# Designing a minibinder against apolipoprotein D

This site on apolipoprotein D from Pomacea canaliculata poses a mixed chemical problem. A strand offers backbone hydrogen bonds, hydrophobic side chains need covering, and nearby polar groups need partners if they are buried. All structures and binding outcomes here are computed predictions, not assay measurements.

Target sequence: MPSAPDSIASRCQKSTPDCAPQGSEDHQMPADLKRRHNNYLGDWYEIFVFPNTFEAGKCIRARYSLKDNGRIRVFNRQIENGVEKQAIGEAFISDPSKPAQLSVRFTESSPYAPYWVVDTDYKTYSLIYSCQSILGLARFEFAWILSRNMTLRASIADGLKGKLTAFGVDVRHFVQTDQSGCPP

Starting binder, 90 residues: EEPPDLIIYLELDGNEYTLRIYKEGDGYVAILTRDDDDDDDEDDEEATDDGEYEIPDDELAALVRTLFETFEEYPDDFAAFAEAAEEALR

Co-folded model of the target and the binder:
């Protein structure tokens, strides 16, 4: 059972390293970092997302692949107003003791953003959470529900939302991503 | 009605607020509301959901202005926004 040790009563806080749920340190903790990376690679389609400024289109998807330096290439695509928009970034695990907490950026001049894989079965779904704190005075968060297919069974999505609710995250912010009519 | 483009949670002097930023035309607008907490008898006029263009106090107004102006400089790079906002608030 992937346990959140307690319902983090918390949103992201600067002083709390576990301001968000940790999926990989529960009873299904991956034992092999290389194996986790390999099983997670490939295509993921976005099914639900917290509102954000960089994903305003439809047909939103990510492809993760392994780079020669051992980091993960992140290739994100979407269609906005009929035009394909893409971003290429890089992700890595900055703390090997927390292999589900990745750091991501899309330009070399940007700071890294947190990406926390809260839960995944590698073959069907992934639940992602990202939280940033500003001096303990402000915070903001994003969440994603991804699927290996352009759809995801509603009962699975509801269960994933329930995991975030149990950790104190307001899942009412989820909006459904439009995956209709998407090119292959 | 429409979802905001960014939701920022604020805490100041033991009070919690939500700042919702919406894209409007070529720019953004922000609406501040006071959050419900465990004390449901909180009926603070400064926390009206419409915001009615009220800023509860000078310290809160300054925080909100700094966050919003910094966001406008980095609307598509939230890590850069967070880093810049920390610097501006120090």
């Amino acid at each position: 059972m992937p346990s959140a040790p307690d319902s983090i009563a918390s949103r992201c806080q600067k002083s709390t390293p576990d301001c968000a749920p940790q999926g990989s340190e529960d009873h299904q903790m991956p034992a092999d970092l290389k194996r986790r990376h390999n099983n997670y690679l490939g295509d993921w389609y976005e099914i639900f997302v917290f509102p954000n400024t960089f994903e305003a289109g439809k047909c939103i998807r990510a492809r993760y692949s392994l780079k020669d330096n051992g980091r993960i290439r992140v290739f994100n695509r979407q269609i906005e107003n009929g035009v394909e928009k893409q971003a290429i970034g890089e992700a890595f695990i900055s703390d090997p003791s927390k292999p589900a907490q990745l750091s991501v950026r899309f330009t070399e001049s940007s700071p890294y953003a947190p990406y926390w894989v809260v839960d995944t079965d590698y073959k069907t779904y992934s639940l992602i959470y990202s939280c940033q704190s500003i001096l303990g005075l402000a915070r903001f968060e994003f969440a994603w529900i991804l699927s290996r297919n352009m759809t995801l069974r509603a009962s699975i999505a509801d269960g994933l939302k329930g995991k975030l609710t149990a950790f104190g995250v307001d899942v009412r912010h989820f909006v459904q991503t439009d995956q209709s009519g998407c090119p292959p | 009605e429409e979802p905001p483009d960014l939701i920022i949670y604020l805490e100041l002097d033991g009070n919690e607020y939500t700042l919702r930023i919406y894209k409007e035309g070529d720019g953004y607008v922000a609406i501040l509301t006071r959050d419900d907490d465990d004390d449901d008898d909180e009926d603070d006029e400064e926390a009206t959901d419409d915001g009615e263009y009220e800023i509860p106090d000078d310290e809160l107004a300054a925080l909100v202005r700094t966050l919003f102006e910094t966001f406008e400089e980095y609307p598509d790079d939230f890590a850069a926004f967070a880093e810049a906002a920390e610097e501006a608030l120090r």

The binder pairs its first strand with the target's Leu137 and Arg139 and lays its third helix across the target's Ile134 and Phe140. Each candidate makes changes to the binder in the baseline, the best design so far.

## 1. D5V + Y9D + A80F

Binder Tyr9 pairs with the backbone of target Arg139, packs against Arg139 and Glu141, and hydrogen-bonds to His173. Asp5 grazes target Pro51 to Thr53, and Ala80 grazes Pro111. Predicted binding is much weaker, with no reliable pose. An aspartate near target Glu141 may be repelled.

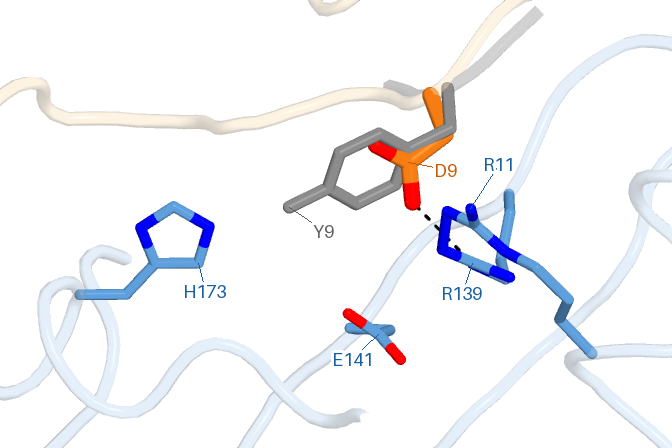
Y9D near target Arg139, Glu141 and His173, with the old side chain gray, the new one orange and target residues blue. Throughout, dashed lines are the polar contacts of just the one model drawn; the text follows the consensus of the predictions, so the two can differ.

## 2. P4R + L67I + A82L

Binder Pro4 brushes target Pro51, Leu67 rests on Ala138, and Ala82 on Phe140. The candidate is predicted to bind far more weakly and cannot be placed confidently. Leucine may crowd target Phe140.

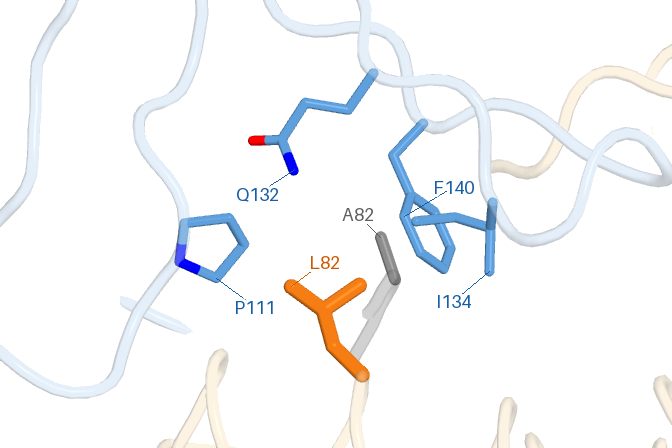
A82L near target Gln132, Ile134 and Phe140.

## 3. D77G + A80F

Binder Asp77 hydrogen-bonds to target Ser110, while Ala80 hardly reaches Pro111. Predicted binding drops sharply, and no convincing pose emerges. Either the missing hydrogen-bonding side chain or the added ring could be responsible.

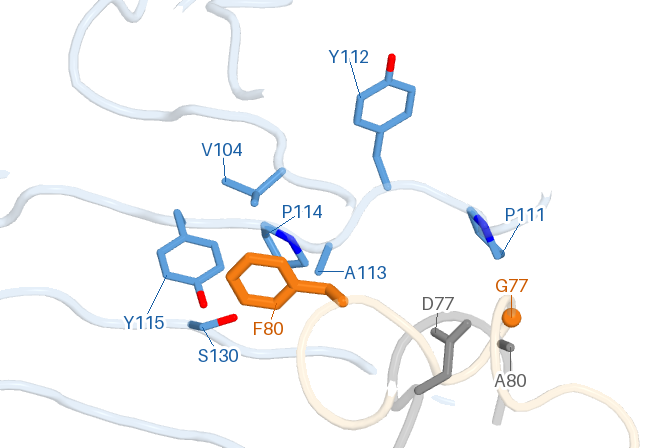
A80F and D77G laid onto the baseline pose, near target Pro111, Tyr112 and Ala113.

## 4. D5Y + L6V + F71S

Binder Asp5 skims target Pro51 to Thr53, Leu6 packs against Phe140 and Phe142, and Phe71 against Thr53. Much weaker binding is predicted, without a dependable pose. Valine may be too short to cover the target's phenylalanines.

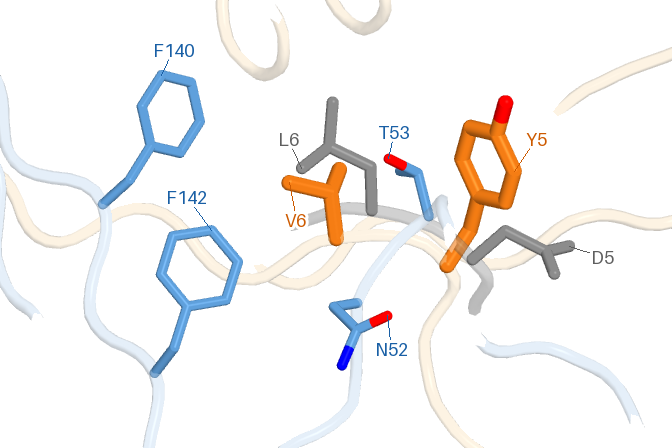
D5Y and L6V near target Asn52, Thr53, Phe140 and Phe142.

## 5. L10I + F78Y

Binder Leu10 contacts target Ala138, and Phe78 sits against Thr53, Phe54, Phe140 and Phe142. Predicted binding is stronger, and this candidate becomes the baseline.

Tyr78 keeps the ring's contacts and adds hydrogen bonds to target Thr53, including its backbone, while Ile10 only grazes Leu137 and Ala138. Tyrosine plausibly suits a hydrophobic patch with a polar rim, though neither change is tested alone.

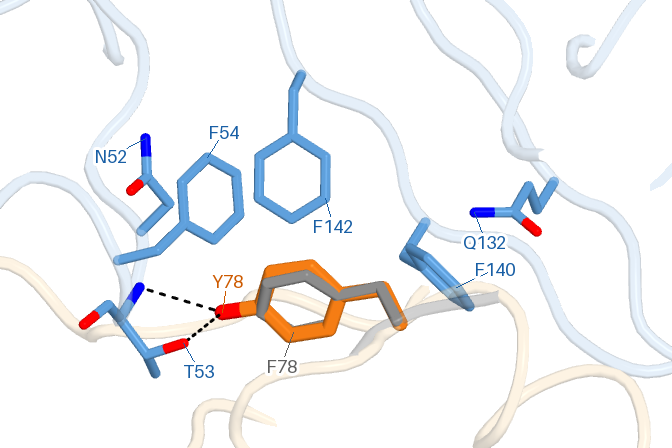
F78Y among target Thr53, Phe54, Phe140 and Phe142.

## 6. L6V + Y28F + L67F

Binder Leu6 covers target Phe140 and Phe142, Tyr28 brushes Thr53, and Leu67 meets Ala138. The prediction is for far weaker binding, with no trustworthy pose. Both L6V and a change at Leu67 have appeared in earlier steep losses, so the cause remains ambiguous.

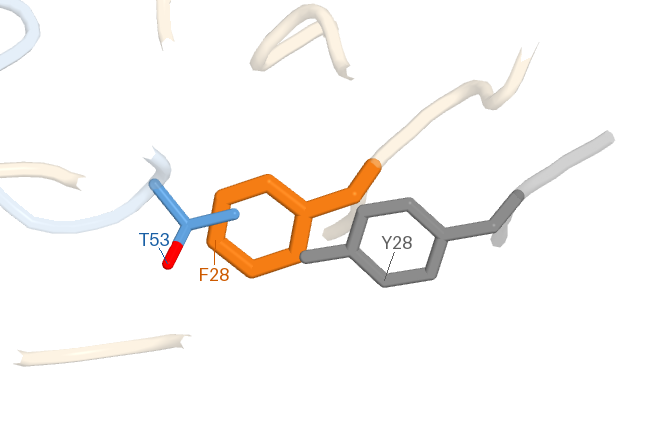
Y28F laid onto the baseline pose, beside target Thr53.

## 7. P4A + I8V + Y9N

Binder Pro4 lightly touches target Pro51, and Ile8 skims Ala138 to Phe140. Tyr9 pairs with target Arg139 and also reaches Glu141 and His173. Predicted binding weakens.

Ala4 and Val8 keep their faint contacts. Asn9 retains target Arg139 but loses Glu141 and His173, suggesting that the ring's reach matters alongside backbone pairing.

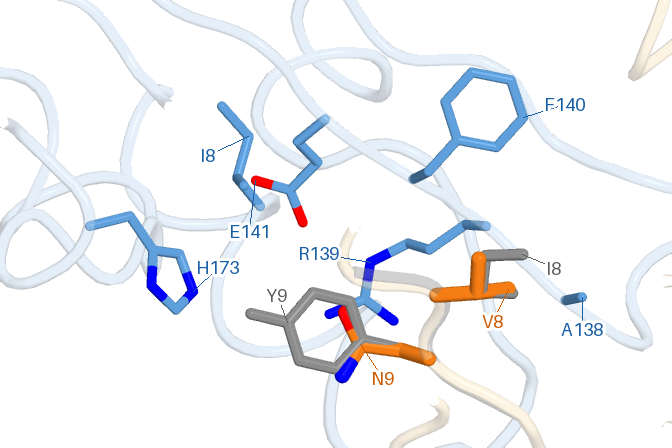
Y9N and I8V near target Arg139, Phe140, Glu141 and His173.

## 8. I8D + L12S

Binder Ile8 has only slight contact with target Ala138 to Phe140, as does Leu12 with Leu137. Predicted binding falls steeply.

Neither new residue holds a contact, and the pose shifts: binder Leu6 leaves target Phe140 and Phe142, and binder Glu24 nears the like-charged target Glu141. The original hydrophobic side chains may support the strand from within the binder.

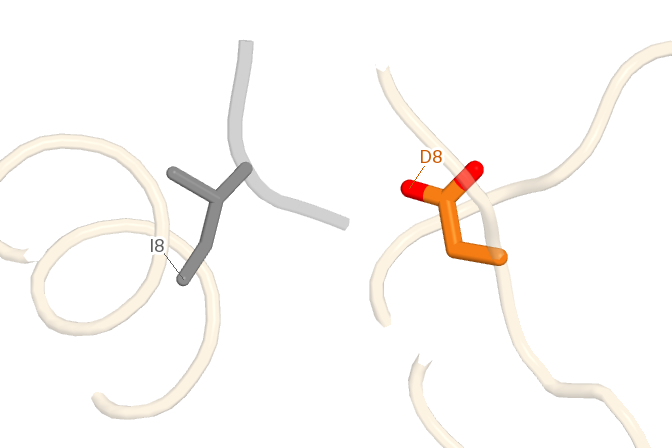
I8D with the old binder laid onto the new pose, where no target residue is close enough to draw.

## 9. D77G + Y78T + E86D

Binder Asp77 bonds to target Ser110, and Tyr78 bonds to Thr53 amid the phenylalanines. Glu86 packs on target Ile134 and Leu135 and bonds to the latter's backbone. Binding is predicted to be much weaker.

Gly77 loses target Ser110, Thr78 keeps only Phe140 and Phe142, and Asp86 keeps Leu135 but not Ile134. The shorter side chains probably cannot span the site.

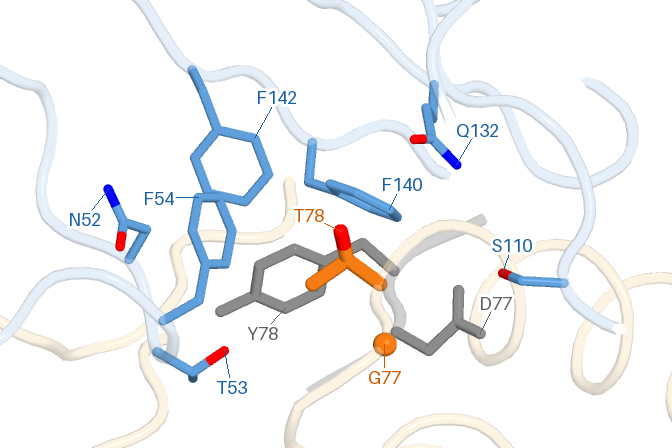
Y78T and D77G near target Thr53, Phe54, Ser110 and Phe140.

## 10. I7A + E86Q

Binder Ile7 lies against target His173, while Glu86 contacts Ile134 and bonds to the Leu135 backbone. The candidate shows a large loss in predicted binding.

The pose differs, with Ala7 out of steady contact and Gln86 merely brushing target Ser133 and Leu135. Lost packing or the missing carboxylate, a good acceptor for backbone NH groups, could explain this.

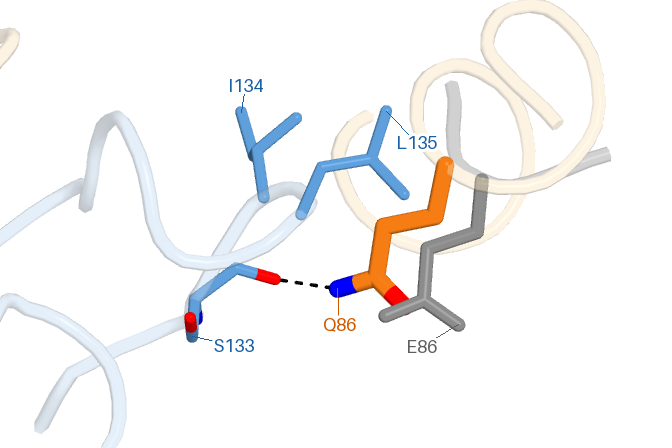
E86Q near target Ser133, Ile134 and Leu135.

## 11. I8L + I10L

Binder Ile8 grazes target Ala138 to Phe140, and Ile10 grazes Leu137 and Ala138. Predicted binding is essentially unchanged, so the baseline stays.

Leu8 now packs on target Phe140 and Leu10 on Ala138, without evident benefit. Both positions seem to accept either hydrophobic isomer.

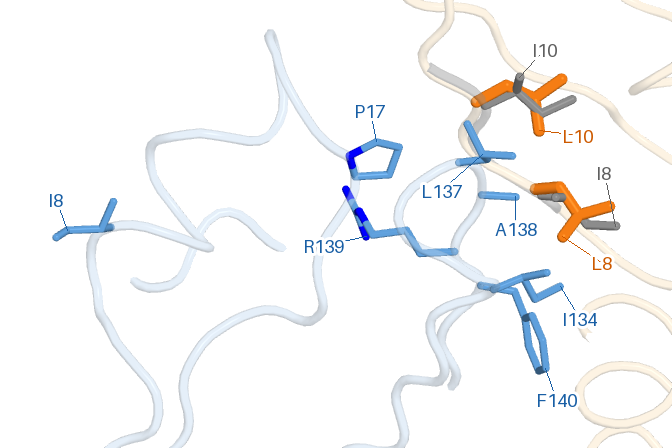
I8L and I10L near target Leu137, Ala138 and Phe140.

## 12. D5V + E11D + E69R

Binder Asp5 now rests on target Thr53. Glu11 touches the target's Ile8 and pairs with the Leu137 backbone, while Glu69 has no lasting contact. Stronger binding is predicted, and these changes join the baseline.

Val5 packs on target Asn52 and Thr53, Asp11 keeps only the backbone pairing, and Arg69 stays clear of the target. Valine's preference for strands may help, but the contacts do not single out a cause. D5V was also in candidate 1, whose loss therefore probably came from its other changes.

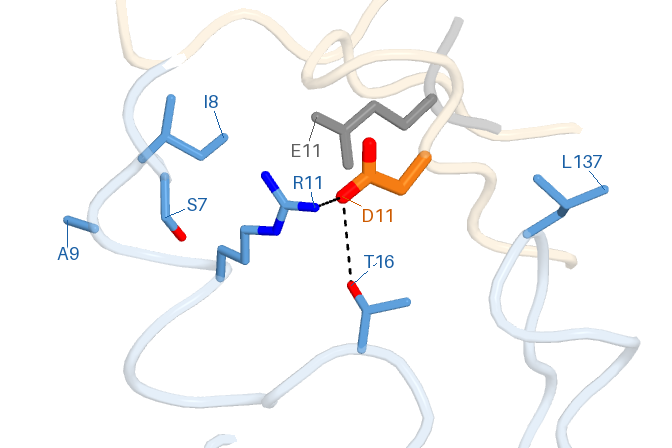
E11D near the target's Ile8 and Leu137.

## 13. I10V + D38P + D77E

Binder Ile10 skims target Leu137 and Ala138, Asp38 makes no steady contact, and Asp77 bonds to Ser110. Predicted binding is far weaker, and the pose is uncertain. Glutamate preserves the charge at 77, so side-chain length may matter, though the other changes could be responsible.

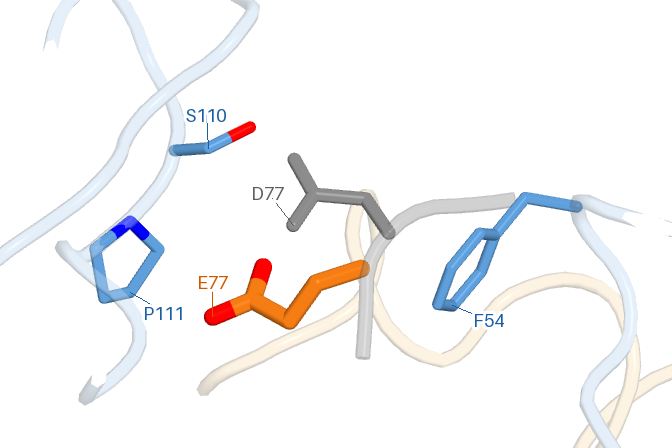
D77E near target Phe54, Ser110 and Pro111.

## 14. V5F + D37K + A82E

Binder Val5 contacts target Asn52 and Thr53, Asp37 has no stable partner, and Ala82 faces Phe140. This combination weakens predicted binding.

Phe5 keeps only target Thr53, binder Tyr78 also loses Asn52, and Lys37 remains unengaged. Glu82 reaches target Gln132 and Phe140 but, like leucine earlier, may be too bulky.

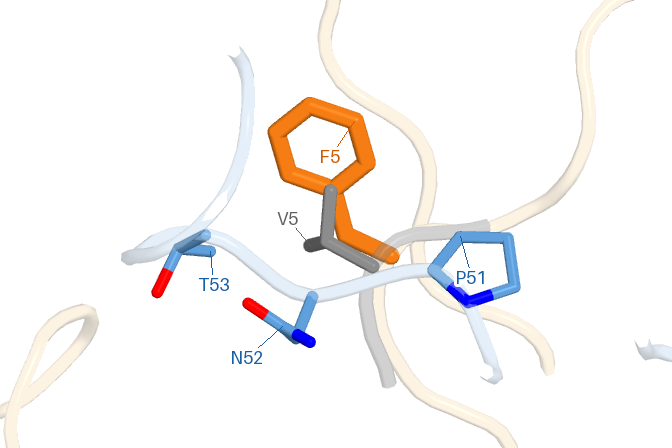
V5F near target Pro51, Asn52 and Thr53.

## 15. I7L + P75D + D77A

Binder Ile7 packs against target His173, the Pro75 backbone bonds to Thr53, and Asp77 bonds to Ser110. Predicted binding declines sharply, leaving no credible pose. Replacing proline and aspartate together may loosen the loop leading into the third helix.

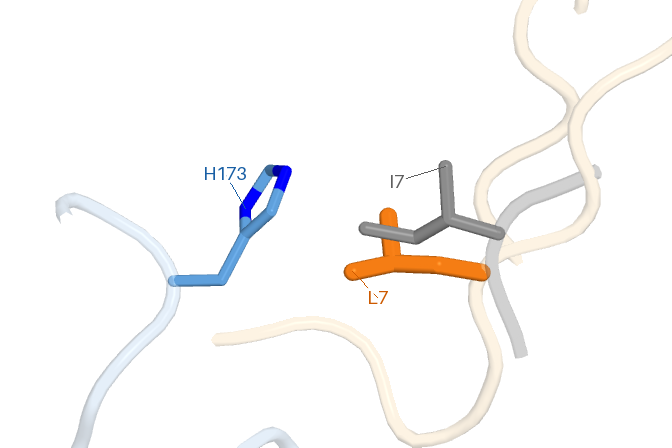
I7L beside target His173.

## 16. D76E + A79L

Binder Asp76 brushes target Thr53, and Ala79 fits against Pro111 and Ala113. The predicted binding is weaker.

Glu76 grazes target Thr53 and Phe54, while Leu79 spreads across Ser110 to Ala113. Despite its wider contact, leucine may wedge the helix away from this loop.

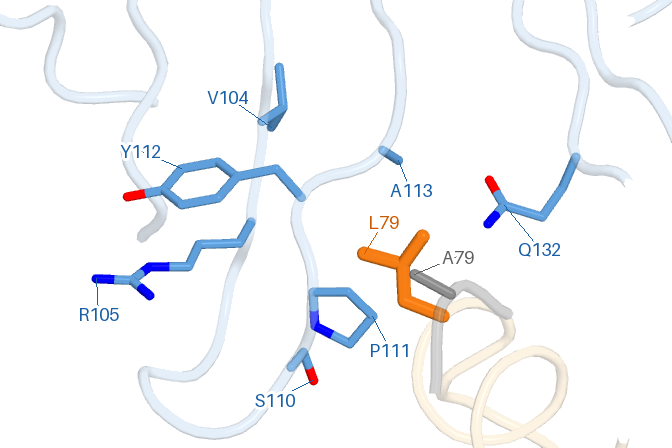
A79L near target Ser110, Pro111, Tyr112 and Ala113.

## 17. Y9L + F71Y + A85V

Binder Tyr9 engages target Arg139 and Glu141, Phe71 now just grazes Thr53, and Ala85 sits on Ile134. Weaker binding is predicted.

Leu9 loses target Glu141, while Tyr71 and Val85 keep their predecessors' contacts. Binder Asp76 and Leu89 gain contacts, but Tyr78 stops packing on target Thr53, Phe81 leaves Ile134, and Glu86 loses its bond to Leu135. Valine may be displacing the helix.

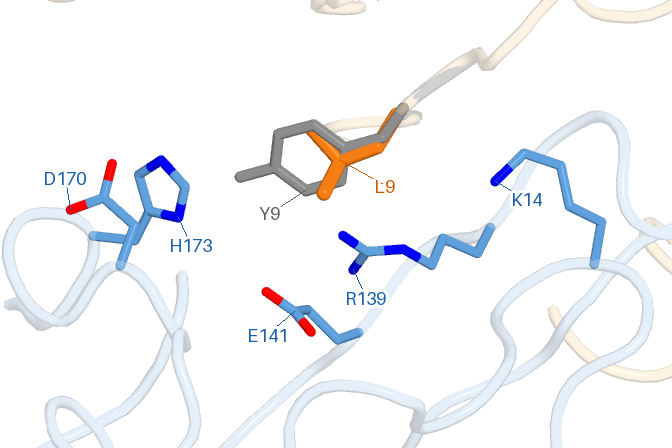
Y9L near target Arg139, Glu141 and His173.

## What this target wants

Candidate 12 is the best design, carrying D5V + L10I + E11D + E69R + F78Y. It has a confidently modelled interface and stronger predicted binding than the start.

Final sequence: EEPPVLIIYIDLDGNEYTLRIYKEGDGYVAILTRDDDDDDDEDDEEATDDGEYEIPDDELAALVRTLFRTFEEYPDDYAAFAEAAEEALR

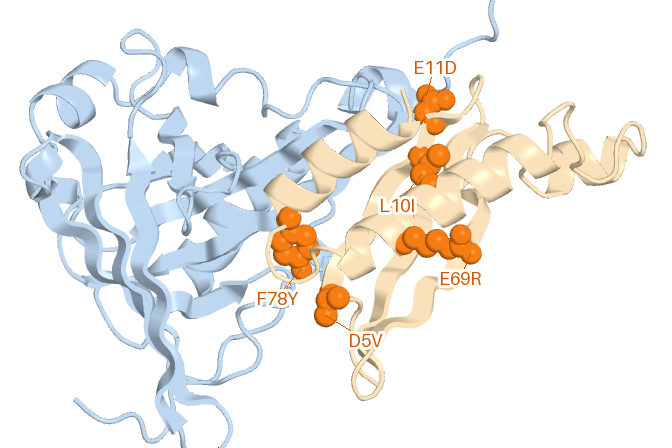
The final complex, with the target pale blue, the binder pale orange and changed side chains as orange spheres.

Because the changes come in groups, preferences at single positions are inferences. The predictions favor a binder strand that pairs with target Arg139 and Leu137 through positions 9 and 11. Tyr9 reaches target Glu141, Ile7 meets His173, Leu6 covers Phe140 and Phe142, and Val5 lies against Asn52 and Thr53. Positions 8 and 10 accept leucine or isoleucine.

On the third helix, they favor Tyr78, which combines aromatic packing with hydrogen bonds to target Thr53, and Phe81 against Ile134 and Phe140. Small alanines suit positions 79, 80, 82 and 85. At either end, Asp77 bonds to target Ser110 and Glu86 to the Leu135 backbone.

The predictions argue against enlarging those alanines, shortening Leu6, Tyr9 or Tyr78, or making positions 8 and 12 polar. Every candidate replacing Asp77 or Glu86 is predicted to bind much more weakly, even when the charge is kept.